# Fitting a nanobody to a protein-tyrosine-phosphatase

The target, a protein-tyrosine-phosphatase: MDLDWPGCRNVRDVGGLPTADGRVVREGVLIRADSLQYLNADGIEAVRRSGVSRILDLRGDGEVAIAPTPFTGTPLAVRQSLADPADPDHGQATIVAACTWMLDKRPELFAAAVKAIADEQDGAVVVHCHGGKDRTGMIVALALSVAGVPEEEIVADYYLTQSRLAQWLEEQLAEEPEVAKHPEMIEFRDTRAESIVAILRHLDEKYGGPEAYLRHGGLTDEDLEKLRARLVA

The starting binder, a nanobody: EVQLQESGGGLVQAGGSLRLSCAASGSGFSIYASGWYRQAPGKQREVVAVITSRGRTNYVDSVKGRFTISRDNAKNTVYLQMNSLKPEDTAVYYCNVERYGGPPYQEWGKGTLVTVSS

Here is the predicted structure of the unmutated complex.
């Protein structure tokens, strides 16, 4: 269900998604978003009215420094980067390669983000990165998989981002025409269902699936059961 | 793919100035954001100043008004002009480039030491 947060373009509650066993994901638990940096006063109030009790900012230190949000530095927002600046950097040419590198390099950081969703009891958890697409999409895919949401529904939810960001991406490309020519910028701006499918296949092939991946990253049986109980009605 | 080398560090008296330079080699410098970070002994590396590919800047509060980040994409270089230096600015200064608005990617220089004597 799309949420109207003035200043954002890619915000939705994942509640109402079906599980394979005939239940549904709860509303008011997990919200995915693009960067909150453009929220105005109406947007801040909209976040509060959504019952948000925790914001997981998945962006790196440099991104936050470039574009702090109205919540950066407040108790509501927690920085939960999915990469460590001390790691050797690799230039990955495709979105799938970049995402799978992140998953393989720091599974404990992904597990910590998912655990933060499970642990919050007071209200909705917002998970966001810059576009709300890939880093956010991976965290949401992992959480929905544990909740028992079928892969086809996870892929369809990921792909909703394509239409939500289309006009914004056209505007960004027009503002920076020289950047628009670079193949890397084109590759990382598109939303493709095939990307999340390939990422999920990587999790299956290398780790035995999203739940096994999260266990590899350090989640316990108790953590996973808490997550399921929180996400599923 | 981008390689970075800092220069311009050294010993300076409090109140003095230094200009750090970060020369990039390889392709793609102009599409990345860049920044200066610093690490004092026993502390974590912290952001000092950042600049987008388009030249928009931001600074940590402790250096605002004293430090200026700039870039010259034609020369593949990022600068940090440091004025009114204080002993607490003593650190190894690192430059980086990073992808803004996508999966993390960054490259770091080897660092240049700045020592501010009282």
């Amino acid at each position: 269900m799309d949420l109207d947060w003035p200043g954002c373009r890619n915000v939705r509650d994942v509640g109402g998604l079906p599980t394979a066993d005939g239940r549904v994901v709860r509303e008011g638990v997990l919200i995915r978003a693009d960067s909150l940096q453009y929220l105005n006063a109406d947007g801040i109030e909209a976040v509060r009215r959504s019952g948000v009790s925790r914001i997981l900012d998945l962006r790196g230190d440099g991104e936050v420094a470039i574009a702090p949000t109205p919540f950066t530095g407040t108790p509501l927002a927690v920085r939960q980067s999915l990469a460590d600046p001390a790691d050797p950097d690799h230039g990955q040419a495709t979105i799938v390669a970049a995402c799978t590198w992140m998953l393989d390099k720091r599974p404990e950081l992904f597990a910590a983000a998912v655990k933060a969703i499970a642990d919050e009891q007071d209200g909705a958890v917002v998970v966001h990165c810059h576009g709300g697409k890939d880093r956010t999409g991976m965290i949401v895919a992992l959480a929905l998989s544990v909740a028992g949401v079928p892969e086809e529904e996870i892929v369809a939810d990921y792909y909703l981002t394509q239409s939500r960001l289309a006009q914004w991406l056209e505007e960004q490309l027009a503002e920076e025409p020289e950047v628009a020519k670079h193949p890397e910028m084109i590759e990382f701006r598109d939303t493709r269902a095939e990307s999340i499918v390939a990422i999920l296949r990587h999790l299956d092939e290398k780790y035995g699936g999203p739940e096994a991946y999260l266990r590899h990253g350090g989640l316990t049986d108790e953590d996973l059961e808490k997550l399921r109980a929180r996400l599923v009605a | 793919e981008v390689q970075l080398q800092e220069s311009g560090g050294g010993l300076v008296q409090a109140g003095g100035s230094l200009r750090l330079s970060c020369a990039a080699s390889g392709s793609g410098f102009s599409i990345y954001a860049s920044g200066w970070y610093r690490q004092a002994p026993g502390k974590q590396r912290e952001v000092v100043a950042v600049i987008t590919s388009r030249g928009r800047t931001n600074y940590v509060d402790s250096v605002k008004g004293r430090f200026t980040i700039s870039r010259d994409n034609a020369k593949n270089t990022v600068y940090l002009q440091m004025n009114s230096l204080k002993p607490e600015d003593t650190a190894v200064y690192y430059c980086n480039v990073e992808r803004y608005g996508g999966p993390p990617y960054q490259e770091w220089g080897k660092g240049t030491l700045v020592t501010v004597s009282s």

Numbering is sequential along each chain and follows no antibody scheme. The binder's CDR3 loop lies among target residues E63, H130, R135 and F188. CDR1 meets the target around V179 and E184, while CDR2 reaches target A65, I66 and E176.

All structures and binding changes here are computed, not measured. Each candidate carries mutations in the incumbent, the best binder so far.

## Candidate 1

Q: Binder Y100 hydrogen-bonds to target Q37, P104 touches target M102 and R135, and Y105 rests on target H90 and G91. After Y100->N, P104->M and Y105->R, does the nanobody bind more or less avidly?

A: Far less avidly, the prediction says. No reliable pose emerges. Removing three rings may cost both packing and loop rigidity, but the mutations cannot be judged separately.

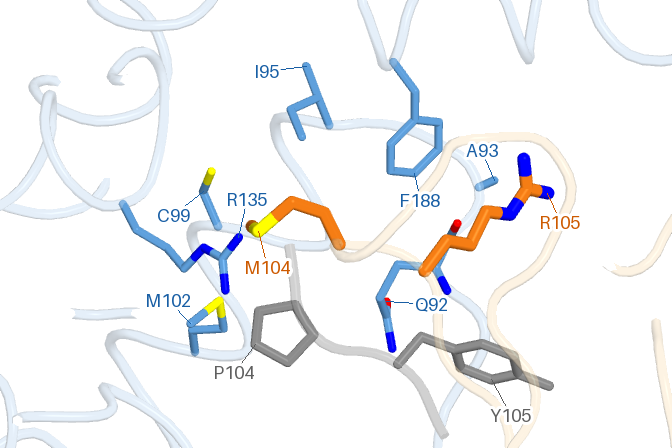
P104->M and Y105->R near target I95, M102 and R135, with old side chains gray, new ones orange and target residues blue. Throughout, dashed lines are the polar contacts of just the one model drawn; the text goes by what most predictions agree on, which may be fewer bonds.

## Candidate 2

Q: Binder R99 forms a salt bridge with target E184, G102's backbone hydrogen-bonds to target R135, and Y105 touches target H90. R99->H, G102->M and Y105->L: good idea or bad idea?

A: Bad idea; predicted binding drops. In a shifted pose, H99 meets target R189, while M102 and L105 both reach target F188. The new packing may not repay the lost polar contacts.

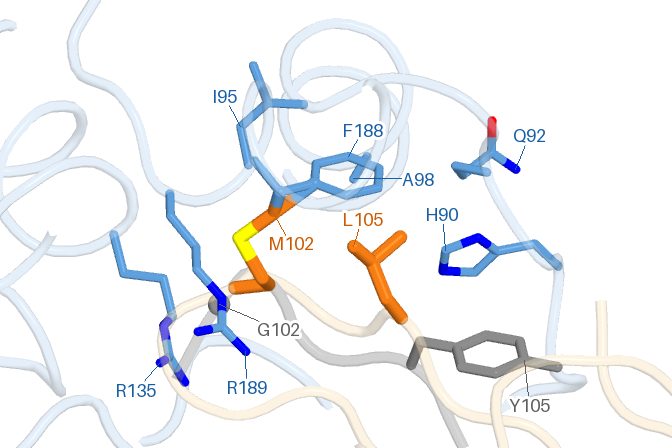
Y105->L and G102->M near target H90, R135 and F188.

## Candidate 3

Q: Binder G102 holds target R135 through its backbone. If G102->K were built, would it beat the incumbent?

A: Probably not; it is expected to fall far short, with no dependable pose. This position may need glycine's small size or flexibility, and target R135 could also repel lysine.

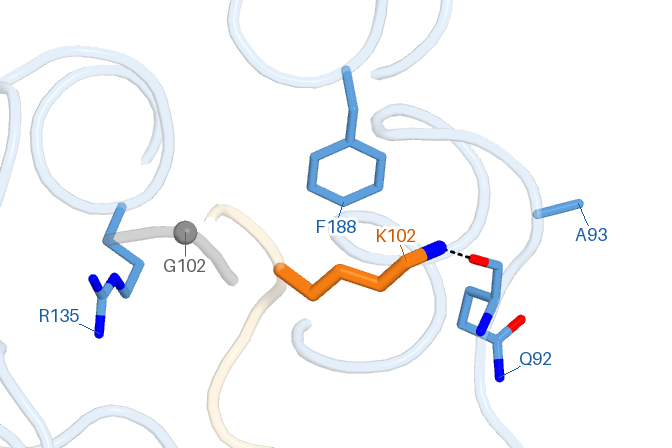
G102->K near target Q92, R135 and F188.

## Candidate 4

Q: Binder P103 nestles against target I95, A98 and F188. True or false: P103->M changes binding very little.

A: False; modelled binding deteriorates. The binder moves, the methionine lies against target R135, and binder Y32 loses target E184. Proline's compact ring probably suits the hydrophobic patch while holding the loop in shape.

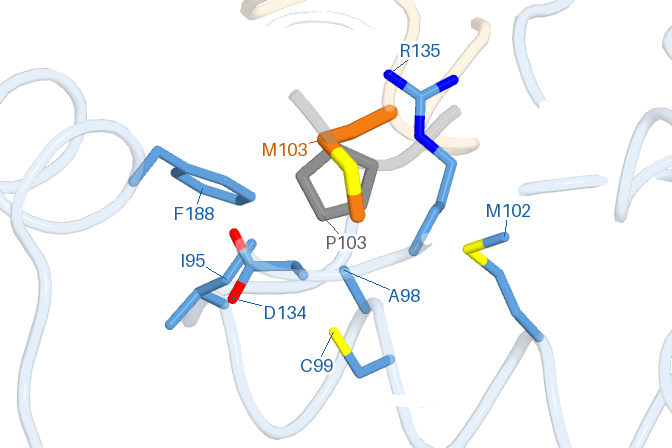
P103->M among target I95, A98, R135 and F188.

## Candidate 5

Q: Binder R54 makes a salt bridge with target E176. Following R54->H, how does the candidate compare with the incumbent?

A: It is predicted to bind comparably, so the incumbent stays. Histidine only grazes target E175 and E176. The bridge may be worth little, or new contacts, such as binder R99 with target M185, may offset its loss.

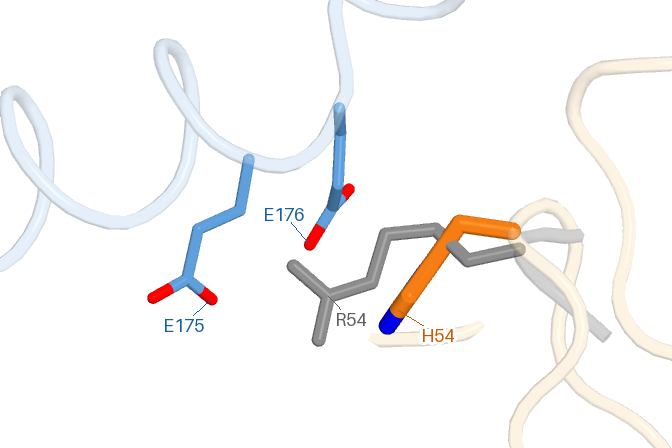
R54->H beside target E175 and E176.

## Candidate 6

Q: Binder R99, Y100 and G102 make polar contacts with target E184, Q37 and R135, respectively. After R99->S, Y100->G and G102->P, is binding more or less avid?

A: Far less avid, by computation, and the binder's placement is uncertain. Two large side chains disappear while proline constrains the backbone; any of these changes could disrupt CDR3.

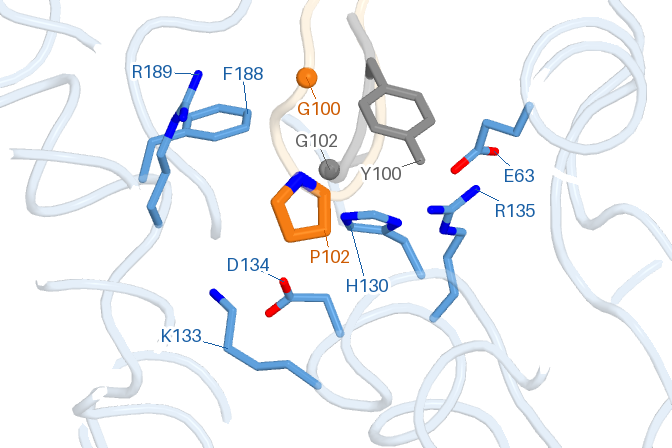
Y100->G and G102->P near target E63, H130 and R135.

## Candidate 7

Q: Binder I31 touches target V179 and M185, N58 hydrogen-bonds to target A65's backbone, and G101's backbone bonds to target E63. Are I31->M, N58->D and G101->F a good idea?

A: No; predicted binding drops sharply. With all three CDRs altered and no trustworthy pose, the cause remains unresolved.

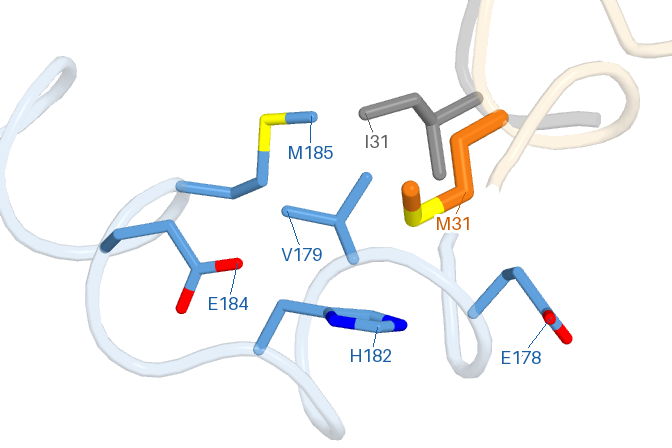
I31->M near target V179, H182 and M185.

## Candidate 8

Q: Binder R54 pairs with target E176, while P103 and P104 cover a patch including target I95, M102 and F188. Would a candidate with R54->N, P103->S and P104->Q beat the incumbent?

A: Probably not; it is predicted to trail badly. The pose shifts, N54 finds no lasting partner, and S103 and Q104 merely brush the target. Since candidate 5 tolerates losing the salt bridge, replacing the prolines with polar residues is the likelier cause.

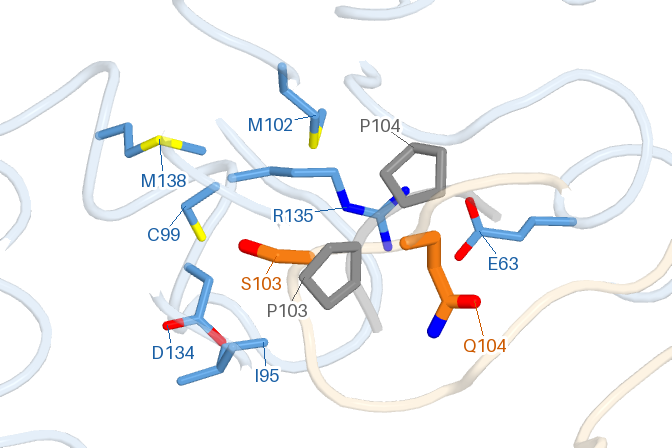
P103->S and P104->Q near target I95, M102 and R135.

## Candidate 9

Q: Binder Y100 hydrogen-bonds to target Q37 and lies against target E63, I66 and H130. True or false: Y100->Q makes little difference.

A: False; computed binding deteriorates greatly, leaving no convincing pose. Glutamine can still form hydrogen bonds, which suggests that tyrosine's broad ring or its reach matters. That also fits candidates 1 and 6.

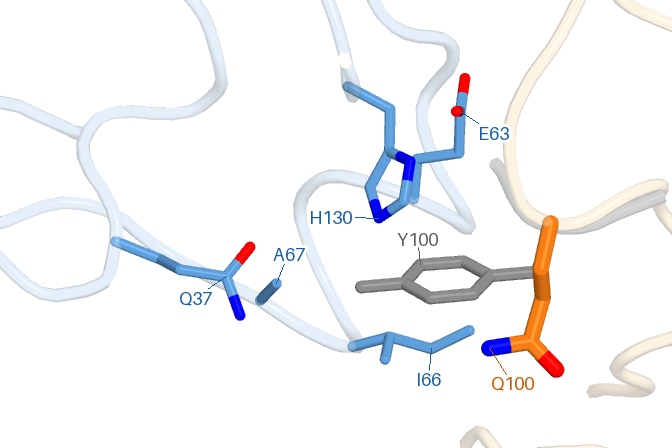
Y100->Q among target Q37, E63, I66 and H130.

## Candidate 10

Q: Binder Y32 hydrogen-bonds to target E184, R54 pairs with target E176, and G101's backbone bonds to target E63. Following Y32->A, R54->L and G101->Q, how does binding compare?

A: It is predicted to be far worse than the incumbent's. The binder cannot be placed reliably, so contacts cannot show which mutation is responsible.

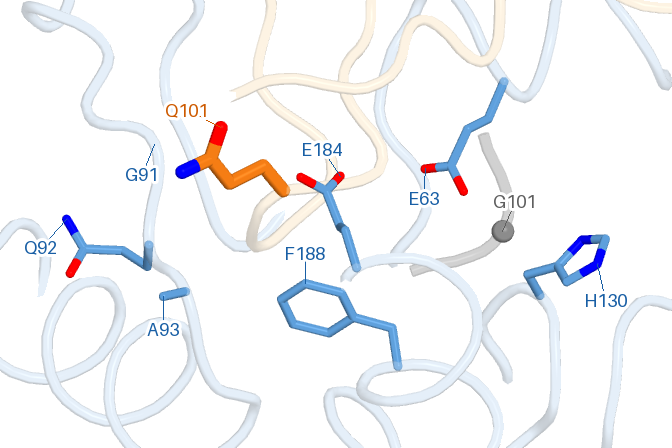
G101->Q, with the candidate laid onto the incumbent's pose, near target E63, H130 and F188.

## Candidate 11

Q: Binder G101 meets target E63 through a backbone hydrogen bond. After G101->L, does the nanobody bind more or less avidly?

A: More avidly, the prediction says, and this becomes the incumbent. The pose shifts, setting leucine against target W168, Q172 and F188, although binder Y32 loses target E184. Burying nonpolar surface probably outweighs the lost bonds. Phenylalanine and glutamine may fit less well here, or their companion mutations may explain candidates 7 and 10.

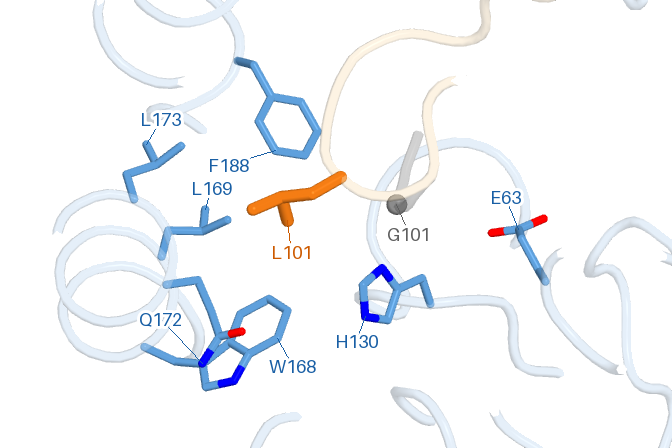
G101->L near target E63, W168, Q172 and F188.

## Candidate 12

Q: Binder S53 only skims target E176. S53->R: good idea or bad idea?

A: Bad idea; expected affinity falls. Arginine does form a salt bridge with target E176, but the binder shifts. Its Y32 regains target E184, while R54 loses a hydrogen bond to target E175's backbone and R45 leaves target A86. These mixed changes do not clearly explain the decline.

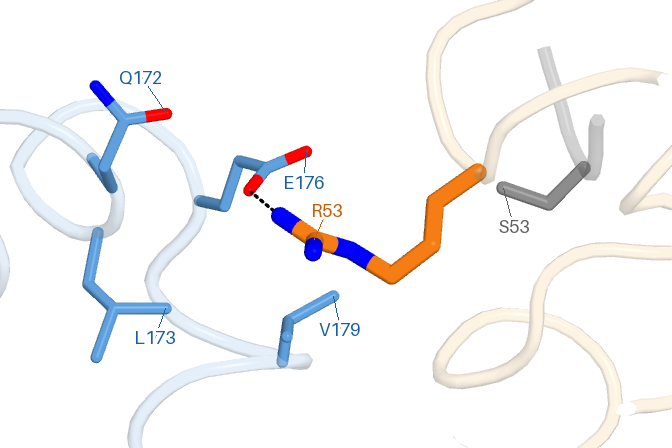
S53->R near target Q172, E176 and V179.

## Candidate 13

Q: Binder I31 now sits against target E178, V179 and H182. Assuming I31->K were built, would it beat the incumbent?

A: Probably not; modelled binding is far weaker, without a credible pose. Despite the nearby acidic residues, this spot seems to favor isoleucine's branched, nonpolar shape over a long, charged chain.

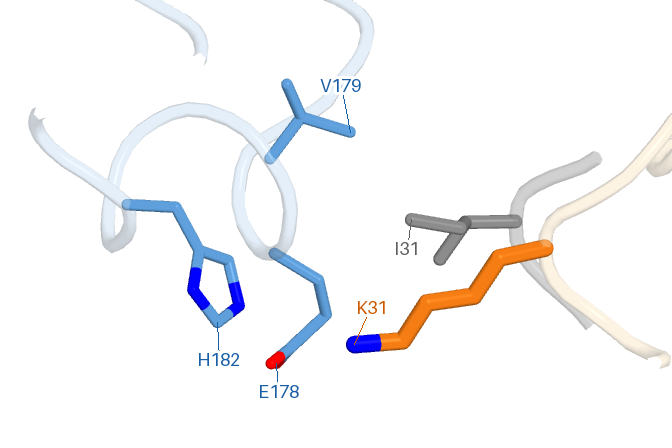
I31->K beside target E178, V179 and H182.

## Candidate 14

Q: Binder E98 lies near the like-charged target E63, P104 touches target A98, and E107 hydrogen-bonds to target H90. True or false: E98->L, P104->W and E107->I change binding very little.

A: False; predicted binding deteriorates steeply. Tryptophan spreads across target H90, A98, M102, D134 and R135, but L98 has no stable contact and I107 hardly reaches the target. The pose shifts, perhaps to accommodate the bulky ring, though no mutation is isolated.

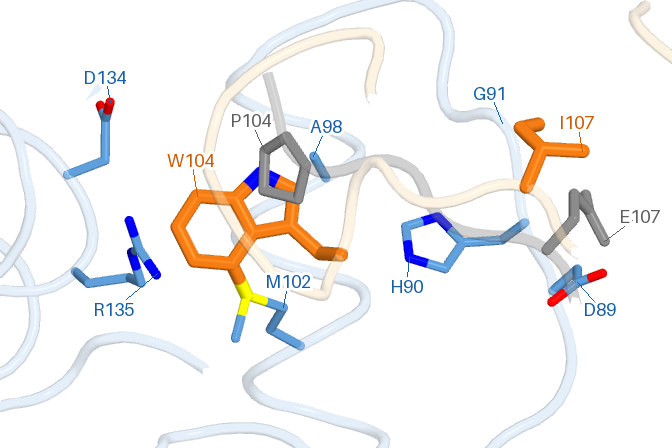
P104->W and E107->I near target H90, M102 and R135.

## Candidate 15

Q: Binder A33 has no lasting target contact, T52 rests on target I66, and S53 grazes target E176. Following A33->L, T52->D and S53->R, how does the candidate compare with the incumbent?

A: It is predicted to bind better and takes over. In a shifted pose, L33 covers target G62 and I66, D52 stays against target I66, and R53 forms a salt bridge with target E176 while touching target V179. Because S53->R alone hurts, one or both companions must make the difference. Leucine may fill a gap, and aspartate may balance the neighboring binder arginines.

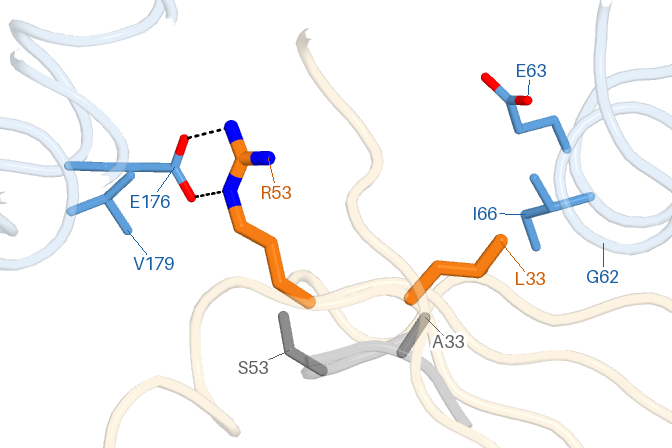
S53->R and A33->L near target G62, I66, E176 and V179.

## What the target wants

Candidate 15 is the best overall, with far better predicted binding than the start. It carries A33->L, T52->D, S53->R and G101->L.

Final sequence: EVQLQESGGGLVQAGGSLRLSCAASGSGFSIYLSGWYRQAPGKQREVVAVIDRRGRTNYVDSVKGRFTISRDNAKNTVYLQMNSLKPEDTAVYYCNVERYLGPPYQEWGKGTLVTVSS

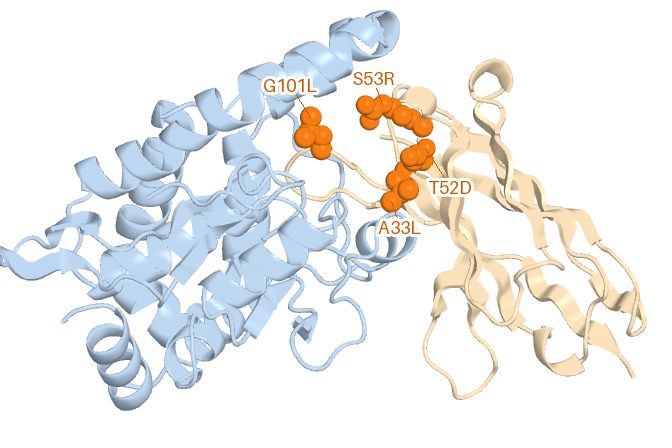
The final complex, with the target pale blue, the binder pale orange and side chains that differ from the start as orange spheres.

The predictions favor a CDR3 with aromatic Y100 against target H130, a small G102, and compact prolines at 103 and 104 near target A98, M102 and R135. Leucine suits binder position 101, where it finally rests against target M185 and R189.

Around that core, they favor nonpolar I31 against target V179, and L33, D52 and R53 as a set, spanning target I66 and E176. Binder R99 keeps its salt bridge with target E184, though it is never tested alone, while position 54 tolerates histidine.

They argue against lysine at binder positions 31 or 102, removing Y100's ring, replacing the CDR3 prolines, and assuming that an added salt bridge helps by itself.